Shaping a minibinder for a DUF2383 protein

The target is a DUF2383 domain-containing protein from Alphaproteobacteria, and the sequence used may be just one domain of it. The site is a mostly helical surface with hydrophobic side chains bordered by polar and charged ones.

Target sequence: MSNQSYTPDTAAADALETLHDRTVDVLAGFDTMVEKAEPEFLPLARRFQELHRRQSSEIAALLSVAGRSPGDDGTFMSTVNRAVVSLRAIFDKIDEDVIQQIESGEQNVIDAFDEAIAQPQPPEVATKLSELRQELVRLLEEARAATS

Starting binder, a 90-residue minibinder: KKVSKEKLSELLEELFDDLDELGEEAEGGEADVDEVEDILLKFFESLIKEFNIDDDDDVMSAFLDKFMENPNYKDQFDDFVDAIDDELNR

Predicted structure:
């Protein structure tokens, strides 16, 4: 069953799908991080987890309006990211350094936002994508300022 | 001892082939985290044995850190190989 939607440019819709995939993949890493982080870093990990949960849901809604189905699950990369974080916790504690490594990986999500915004999106979609991107950039800036 | 970049690339290709096979079987993201962990641990055993690594915890942590920096490993394979090679040959 489909909702009423517009007829999207194919590249624009593909970029939304990629953005959704990247967001879900990063969220899986933060889900595991929230389970395993040292107490002093848990609030930071939760902020990223909560942001990406909301943003993945909002991007899925944009995909539905564009006549696309969001992926049923995260990609296989979500499972790989969970495994990597889980193994990392075995060899060393999850602390500021590990969180900074995952934050550095957020550039892939920002790049996917930029690609989607560069495509011919409806104005309301482009505005929403820009708002979501800005929220992520602000959180990254806050995280870097707080971890000195 | 120094790690051959060509040998490292061969081991990483085998790792990623194993991951790709698992991902194809699991279409839709249904693979178990434990199955991915087993593949990664097999890779670490091969790496340690091939290069007689004494301080295996440092090498494994460095590999996992680089993996976390590059969460889409297929798109950045050459950069990933270079980063690990640099770490192993410090």
């Amino acid at each position: 069953m489909s909702n009423q939607s517009y007829t999207p440019d194919t590249a624009a819709a593909d970029a939304l799908e990629t953005l959704h995939d990247r967001t879900v993949d990063v969220l899986a890493g933060f889900d595991t991080m929230v389970e395993k982080a040292e107490p002093e870093f848990l609030p930071l990990a939760r902020r990223f987890q909560e942001l990406h949960r909301r943003q993945s849901s909002e991007i899925a809604a944009l995909l539905s309006v564009a006549g696309r189905s969001p992926g049923d699950d995260g990609t296989f990369m979500s499972t790989v990211n969970r495994a990597v974080v889980s193994l990392r916790a075995i060899f060393d504690k999850i602390d500021e350094d590990v969180i900074q490594q995952i934050e550095s990986g957020e550039q892939n999500v920002i790049d996917a936002f930029d690609e989607a915004i560069a495509q011919p999106q409806p104005p309301e979609v482009a505005t929403k994508l820009s708002e979501l991107r800005q929220e992520l950039v602000r959180l990254l800036e806050e995280a870097r300022a707080a971890t000195s | 001892k120094k790690v051959s970049k060509e040998k490292l690339s061969e081991l990483l290709e085998e790792l990623f082939d194993d991951l790709d096979e698992l991902g194809e079987e699991a279409e839709g993201g249904e693979a178990d985290v434990d199955e991915v962990e087993d593949i990664l641990l097999k890779f670490f055993e091969s790496l340690i044995k091939e290069f007689n690594i004494d301080d295996d915890d440092d090498v494994m942590s460095a590999f996992l850190d680089k993996f976390m920096e590059n969460p889409n490993y297929k798109d950045q394979f050459d950069d990933f190989v270079d980063a690990i090679d640099d770490e192993l040959n410090r």

The binder begins with its helices and loops against the target's Phe76 to Phe91 stretch. Every structure and every effect on binding here is a computer prediction, not a measurement. Each mutant is made from the running best and compared with it.

The first mutant changes phenylalanine 44 to tyrosine and proline 71 to valine. Phe44 has no steady target contact, while Pro71 grazes the target's Met77, Asn81 and Asn108. The variant is predicted to associate more readily than the start and becomes the running best. Neither new residue makes a steady contact, though binder Leu41 gains the target's Phe91 as Leu64 loses it. The contacts leave the gain unexplained, and neither change can claim it alone.

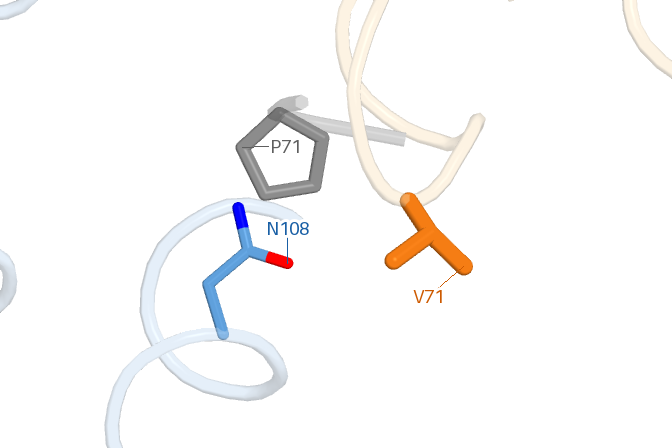
Proline 71 to valine near the target's Asn108, the old binder overlaid on the new pose, with the old side chain gray, the new one orange and target residues blue. Throughout, dashed lines are the polar contacts of just the one model drawn; some don't hold up in repeat predictions, and the text doesn't count them.

Next is glutamate 30 to proline, at a loop residue that brushes the target's Thr79. Predicted binding is enhanced, and the change is kept. Pro30 packs against the target's Asp73 and Gly74, and binder Gly28 gains a backbone hydrogen bond to Phe76. Proline probably steadies the loop, while also removing a negative charge that started out near Asp73.

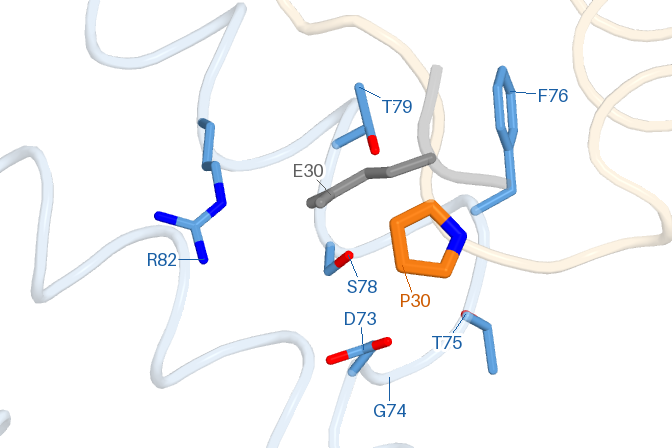
Glutamate 30 to proline, with the target's Asp73 to Phe76, Thr79 and Arg82.

Leucine 19 to glutamine comes paired with leucine 22 to phenylalanine. In the first helix, Leu22 rests on the target's Phe76 and Leu19 just reaches it. With both changes in place, predicted binding falls steeply. No reliable pose emerges. Added polarity or added bulk could disturb the packing around that ring, but the two cannot be separated.

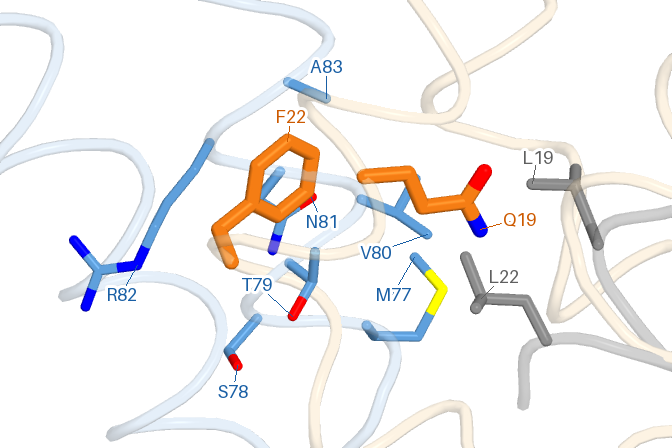
Leucine 19 to glutamine and leucine 22 to phenylalanine, overlaid on the earlier pose beside the target's Met77 to Ala83.

Alanine 31 to isoleucine alters a loop residue that lies against the target's Phe76 and hydrogen-bonds to Thr79 through the backbone. It yields a binder expected to grip far less firmly, with no dependable placement on the target. A branched side chain may simply not fit in this close approach.

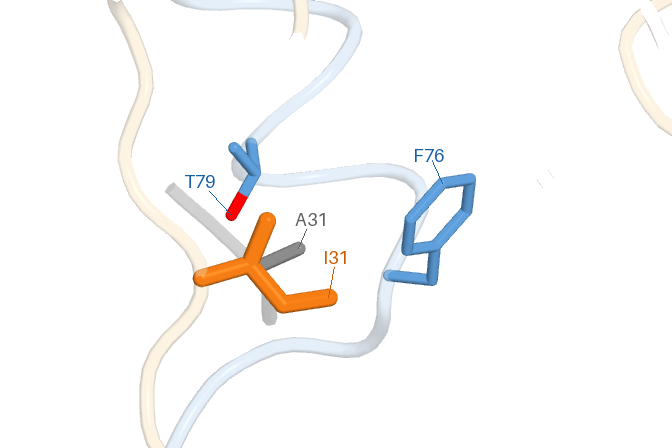
Alanine 31 to isoleucine, with the target's Phe76 and Thr79.

Another mutant combines proline 30 to serine with valine 71 to leucine. Pro30 sits on the target's Asp73 and Gly74, and Val71 now lies against Met77. The variant is predicted to associate much less readily. Leu71 keeps Met77, but Ser30 has no steady partner and binder Gly28 loses its hydrogen bond. A looser loop is a plausible cause, although the leucine may contribute.

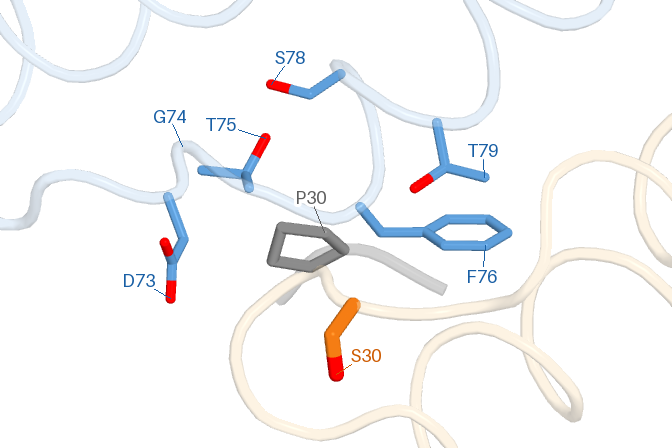
Proline 30 to serine, with the target's Asp73 to Phe76, Ser78 and Thr79.

Leucine 22 to methionine revisits a contact with the target's Phe76. Modelled binding is diminished. Met22 still meets the ring, so the contacts offer no explanation; perhaps leucine's compact, branched shape fits better than a flexible chain.

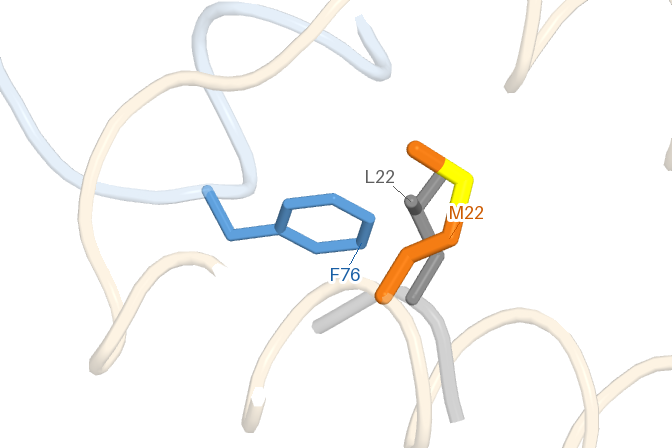
Leucine 22 to methionine, with the target's Phe76.

Glutamate 6 to alanine affects a first-helix residue with no steady target contact. With alanine in place, predicted binding stays about level, and the running best stands. Ala6 makes no contact either, as fits a position away from the interface.

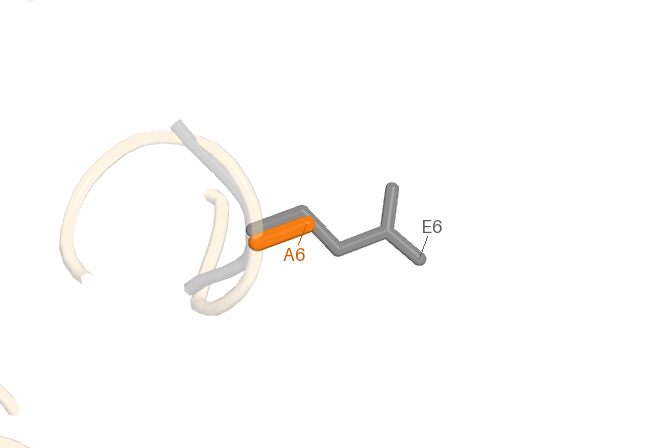
Glutamate 6 to alanine, with no target residue near enough to draw.

Glutamate 37 to proline falls in the second helix, where Glu37 packs on the target's Ala83 and Leu87 and hydrogen-bonds to Ser86. The resulting binder is expected to hold on far less firmly, and its pose is uncertain. Proline cannot make that side-chain bond and, lacking a backbone amide hydrogen, probably distorts the helix too.

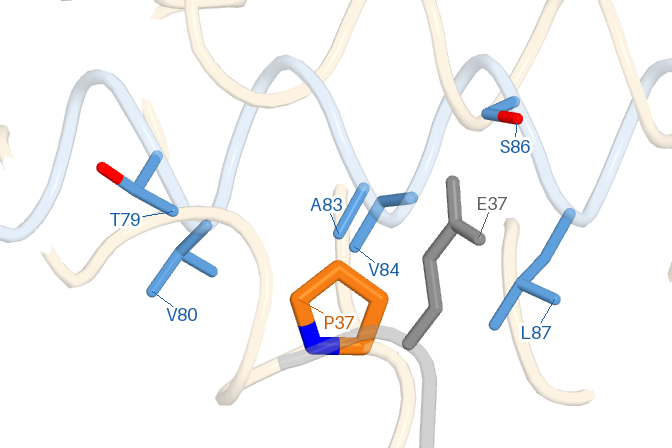
Glutamate 37 to proline, overlaid on the earlier pose with the target's Ala83, Ser86 and Leu87.

In the same helix, valine 33 to tyrosine replaces a residue nestled against the target's Thr79, Arg82 and Ala83. This variant is predicted to associate less readily. Tyr33 keeps those partners and adds Ser86, but binder Tyr44 loses a contact it has by now made with the target's Phe91. The larger ring may nudge the whole helix out of position.

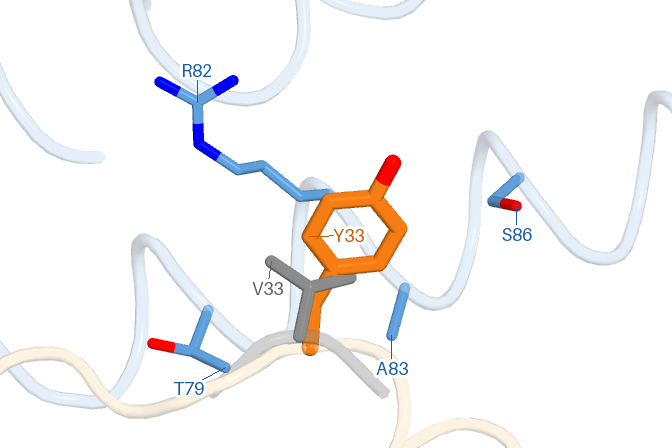
Valine 33 to tyrosine, with the target's Thr79, Arg82, Ala83 and Ser86.

Leucine 22 to serine and valine 33 to serine arrive together, replacing contacts with the target's Phe76 and with its Thr79, Arg82 and Ala83, respectively. Computed binding is greatly diminished. Ser33 retains its neighbours, but Ser22 hardly reaches Phe76, and binder Gly28 and Ala31 lose their hold on that residue. Small polar side chains probably leave this patch underpacked, though each one's share is unknown.

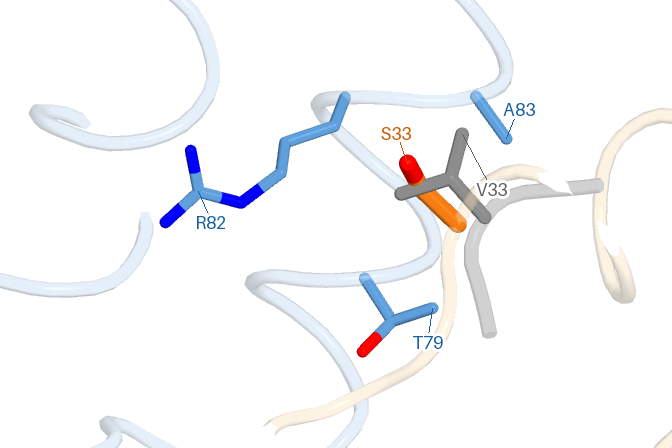
Valine 33 to serine, with the target's Thr79, Arg82 and Ala83.

Glycine 23 to glutamate alters a first-helix position that only skims the target's Phe76. With glutamate in place, predicted binding rises, making this the running best. Glu23 packs on the ring, and farther off binder Asp65 regains packing on the target's Arg88 and Gln101, though some other contacts slip. Glutamate likely helps by laying its methylene groups against Phe76 and by favouring a helix more than glycine does.

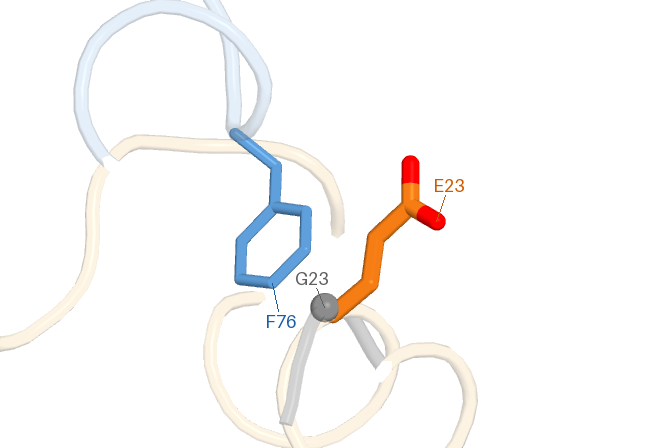
Glycine 23 to glutamate, with the target's Phe76.

Glutamate 37 to serine returns to the residue touching the target's Ala83, Ser86 and Leu87. It gives a binder predicted to grip less firmly. Ser37 retains only Leu87, apparently too short for the hydrogen bond. Together with the proline result, this suggests the position needs both reach and a regular helix.

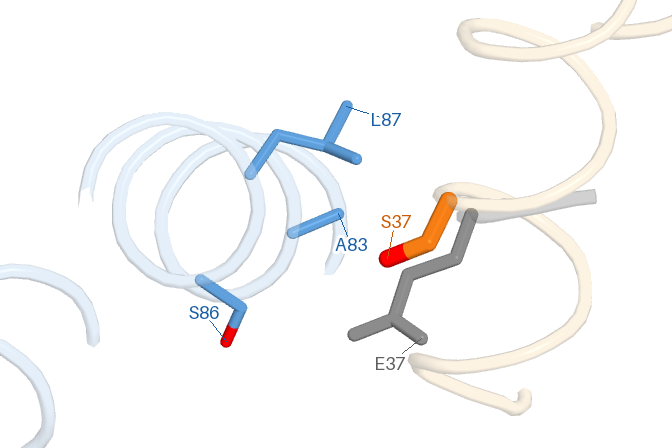
Glutamate 37 to serine, with the target's Ala83, Ser86 and Leu87.

Methionine 68 to alanine shortens a loop residue that packs against the target's Val98 and Gln101. The variant is predicted to associate far less readily. Ala68 scarcely touches Gln101, and binder Asp65 and Glu69 also lose packing. Methionine's long, nonpolar chain seems to fill a space on which its neighbours depend.

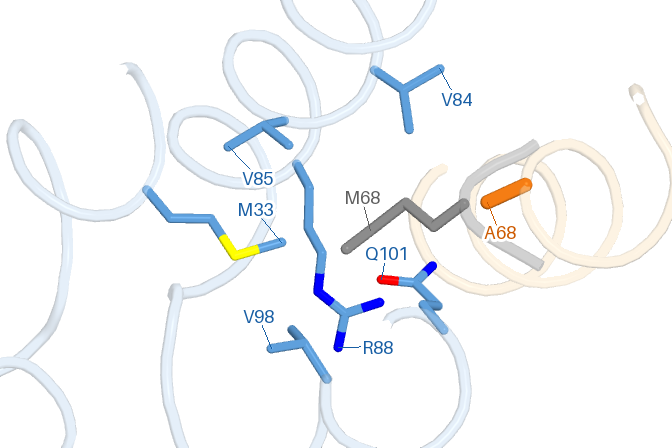
Methionine 68 to alanine, with the target's Val84, Val85, Arg88, Val98 and Gln101.

Proline 30 to tyrosine is combined with valine 36 to phenylalanine. Pro30 covers the target's Asp73 to Thr75, while Val36 sits among Phe76, Thr79, Val80 and Ala83. Predicted binding is sharply diminished, and no trustworthy pose is found. Either ring could crowd the interface, and losing proline may also slacken the loop.

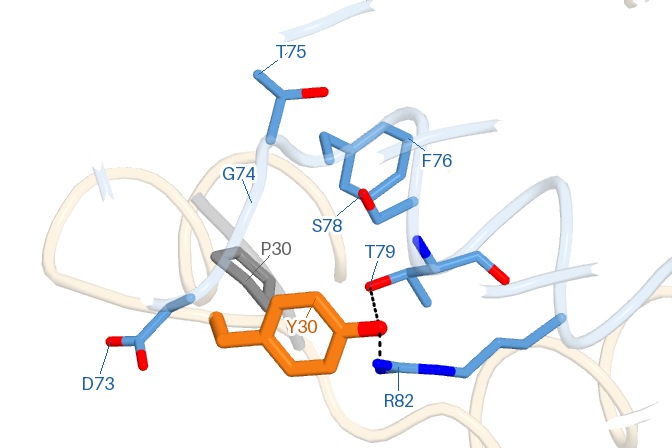
Proline 30 to tyrosine, with the target's Asp73 to Phe76, Thr79 and Arg82.

Leucine 40 to tyrosine changes a second-helix residue resting on the target's Leu87. With tyrosine there, modelled binding falls. Tyr40 keeps Leu87 and adds Val84, while binder Phe67 loses the target's Val80. A bulky ring with a polar tip may suit this hydrophobic seam less well than leucine.

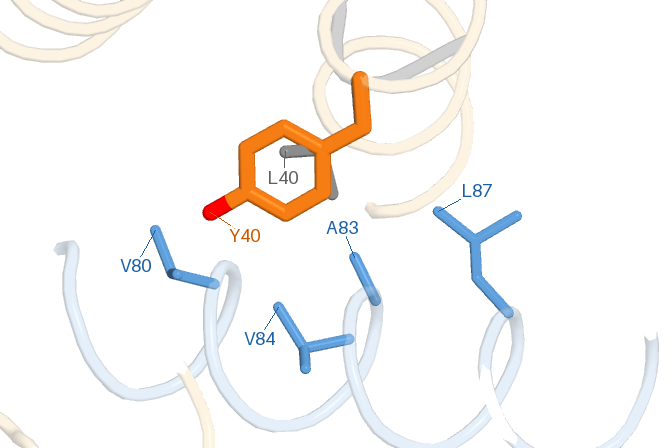
Leucine 40 to tyrosine, with the target's Val80, Ala83, Val84 and Leu87.

Valine 36 to phenylalanine now appears with asparagine 72 to threonine. Val36 contacts the target's Phe76, Thr79, Val80 and Ala83, and Asn72 grazes Arg22. The pair yields a binder expected to grip less firmly. Phe36 keeps valine's partners and Thr72 brushes the target's Asn108, but binder Leu19 and Val33 lose contacts, which hints at crowding without isolating it. A pose survives here, so Phe36 alone seems insufficient to explain its earlier loss.

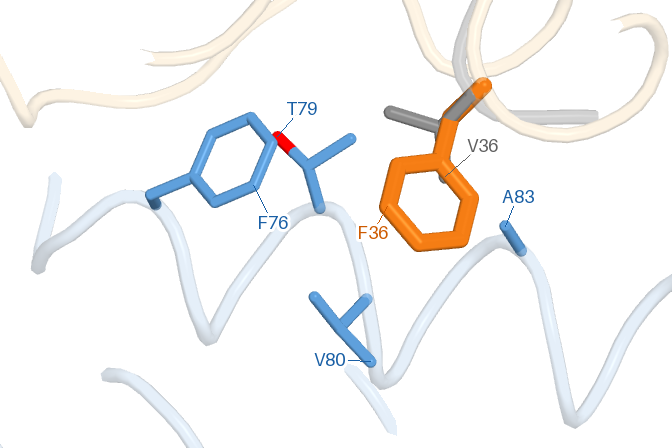
Valine 36 to phenylalanine, with the target's Phe76, Thr79, Val80 and Ala83.

Aspartate 65 to glutamine alters a third-helix residue that packs on the target's Arg88 and Gln101 and forms a salt bridge with the arginine. The variant is predicted to associate less readily. Gln65 only skims Arg88 and Gln100, and binder Met68 slips off the target's Val98. The missing charge is the likely reason, since a neutral amide cannot form the salt bridge.

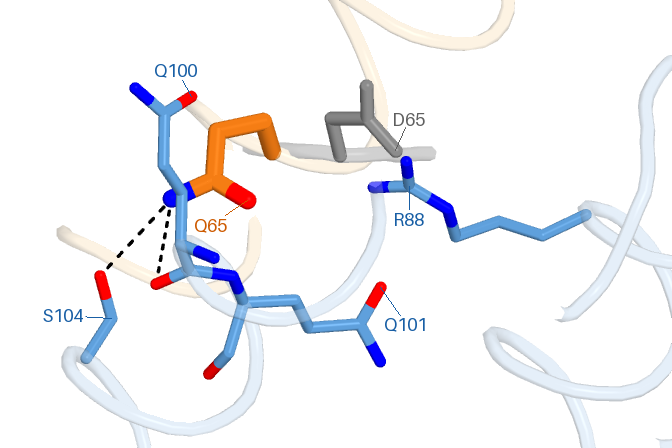
Aspartate 65 to glutamine, with the target's Arg88, Gln100, Gln101 and Ser104.

Glutamate 69 to phenylalanine changes a loop residue lying on the target's Gln101 and Ser104. Predicted binding is enhanced, and the change is kept. Phe69 settles among the target's Val26, Gly29, Phe30, Met33, Asn81, Ile102 and Gly105, with a backbone hydrogen bond to Asn81, while binder Asn72 gains a hydrogen bond to Asn108. The ring appears to fill a largely hydrophobic pocket that a charged glutamate would be costly to bury in.

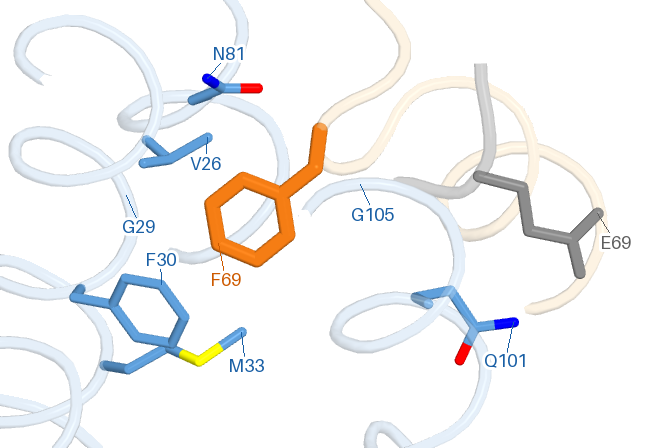
Glutamate 69 to phenylalanine, the old binder overlaid on the new pose, with the target's Val26, Gly29, Phe30, Met33, Asn81 and Gly105.

That mutant is the best overall, carrying Glu23, Pro30, Tyr44, Phe69 and Val71. It is predicted to bind far better than the start, and its interface is modelled with confidence.

Final sequence: KKVSKEKLSELLEELFDDLDELEEEAEGGPADVDEVEDILLKFYESLIKEFNIDDDDDVMSAFLDKFMFNVNYKDQFDDFVDAIDDELNR

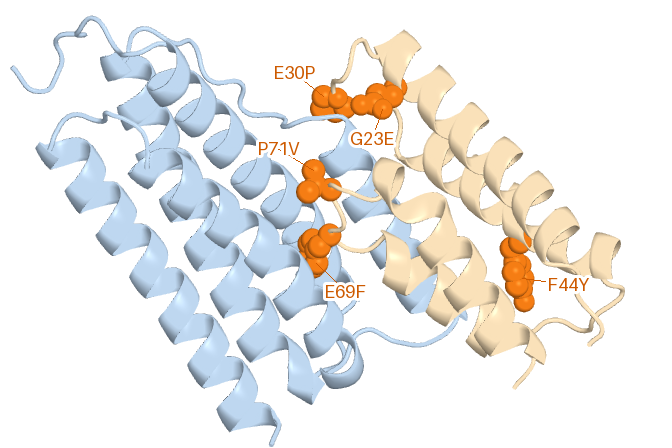
The final complex, with the target pale blue, the binder pale orange and the changed side chains as orange spheres.

The predictions favor a binder that wraps the target's Phe76 closely, using Leu19, Leu22 and Glu23, with a loop held by proline at 30 and a small residue at 31. Along the target helix from Thr79 to Leu87, they favor modest aliphatic side chains at binder positions 33, 36 and 40, plus Glu37 to reach the target's Ser86. Binder Leu41, Tyr44 and Met60 cover the target's Phe91, though their individual worth is untested.

At the binder's third helix and the loop after it, the predictions favor a negative charge at 65 for the target's Arg88, a long hydrophobic residue at 68 for Val84, Val85 and Val98, and phenylalanine at 69 for the pocket by Val26, Phe30 and Ile102. They weigh against proline at 37, shortening 37 or 68, neutralizing 65, and adding bulk at 31, 33, 40 and possibly 36. An aromatic ring is favored where the target offers a pocket, while at already snug positions extra contacts do not bring better predicted binding.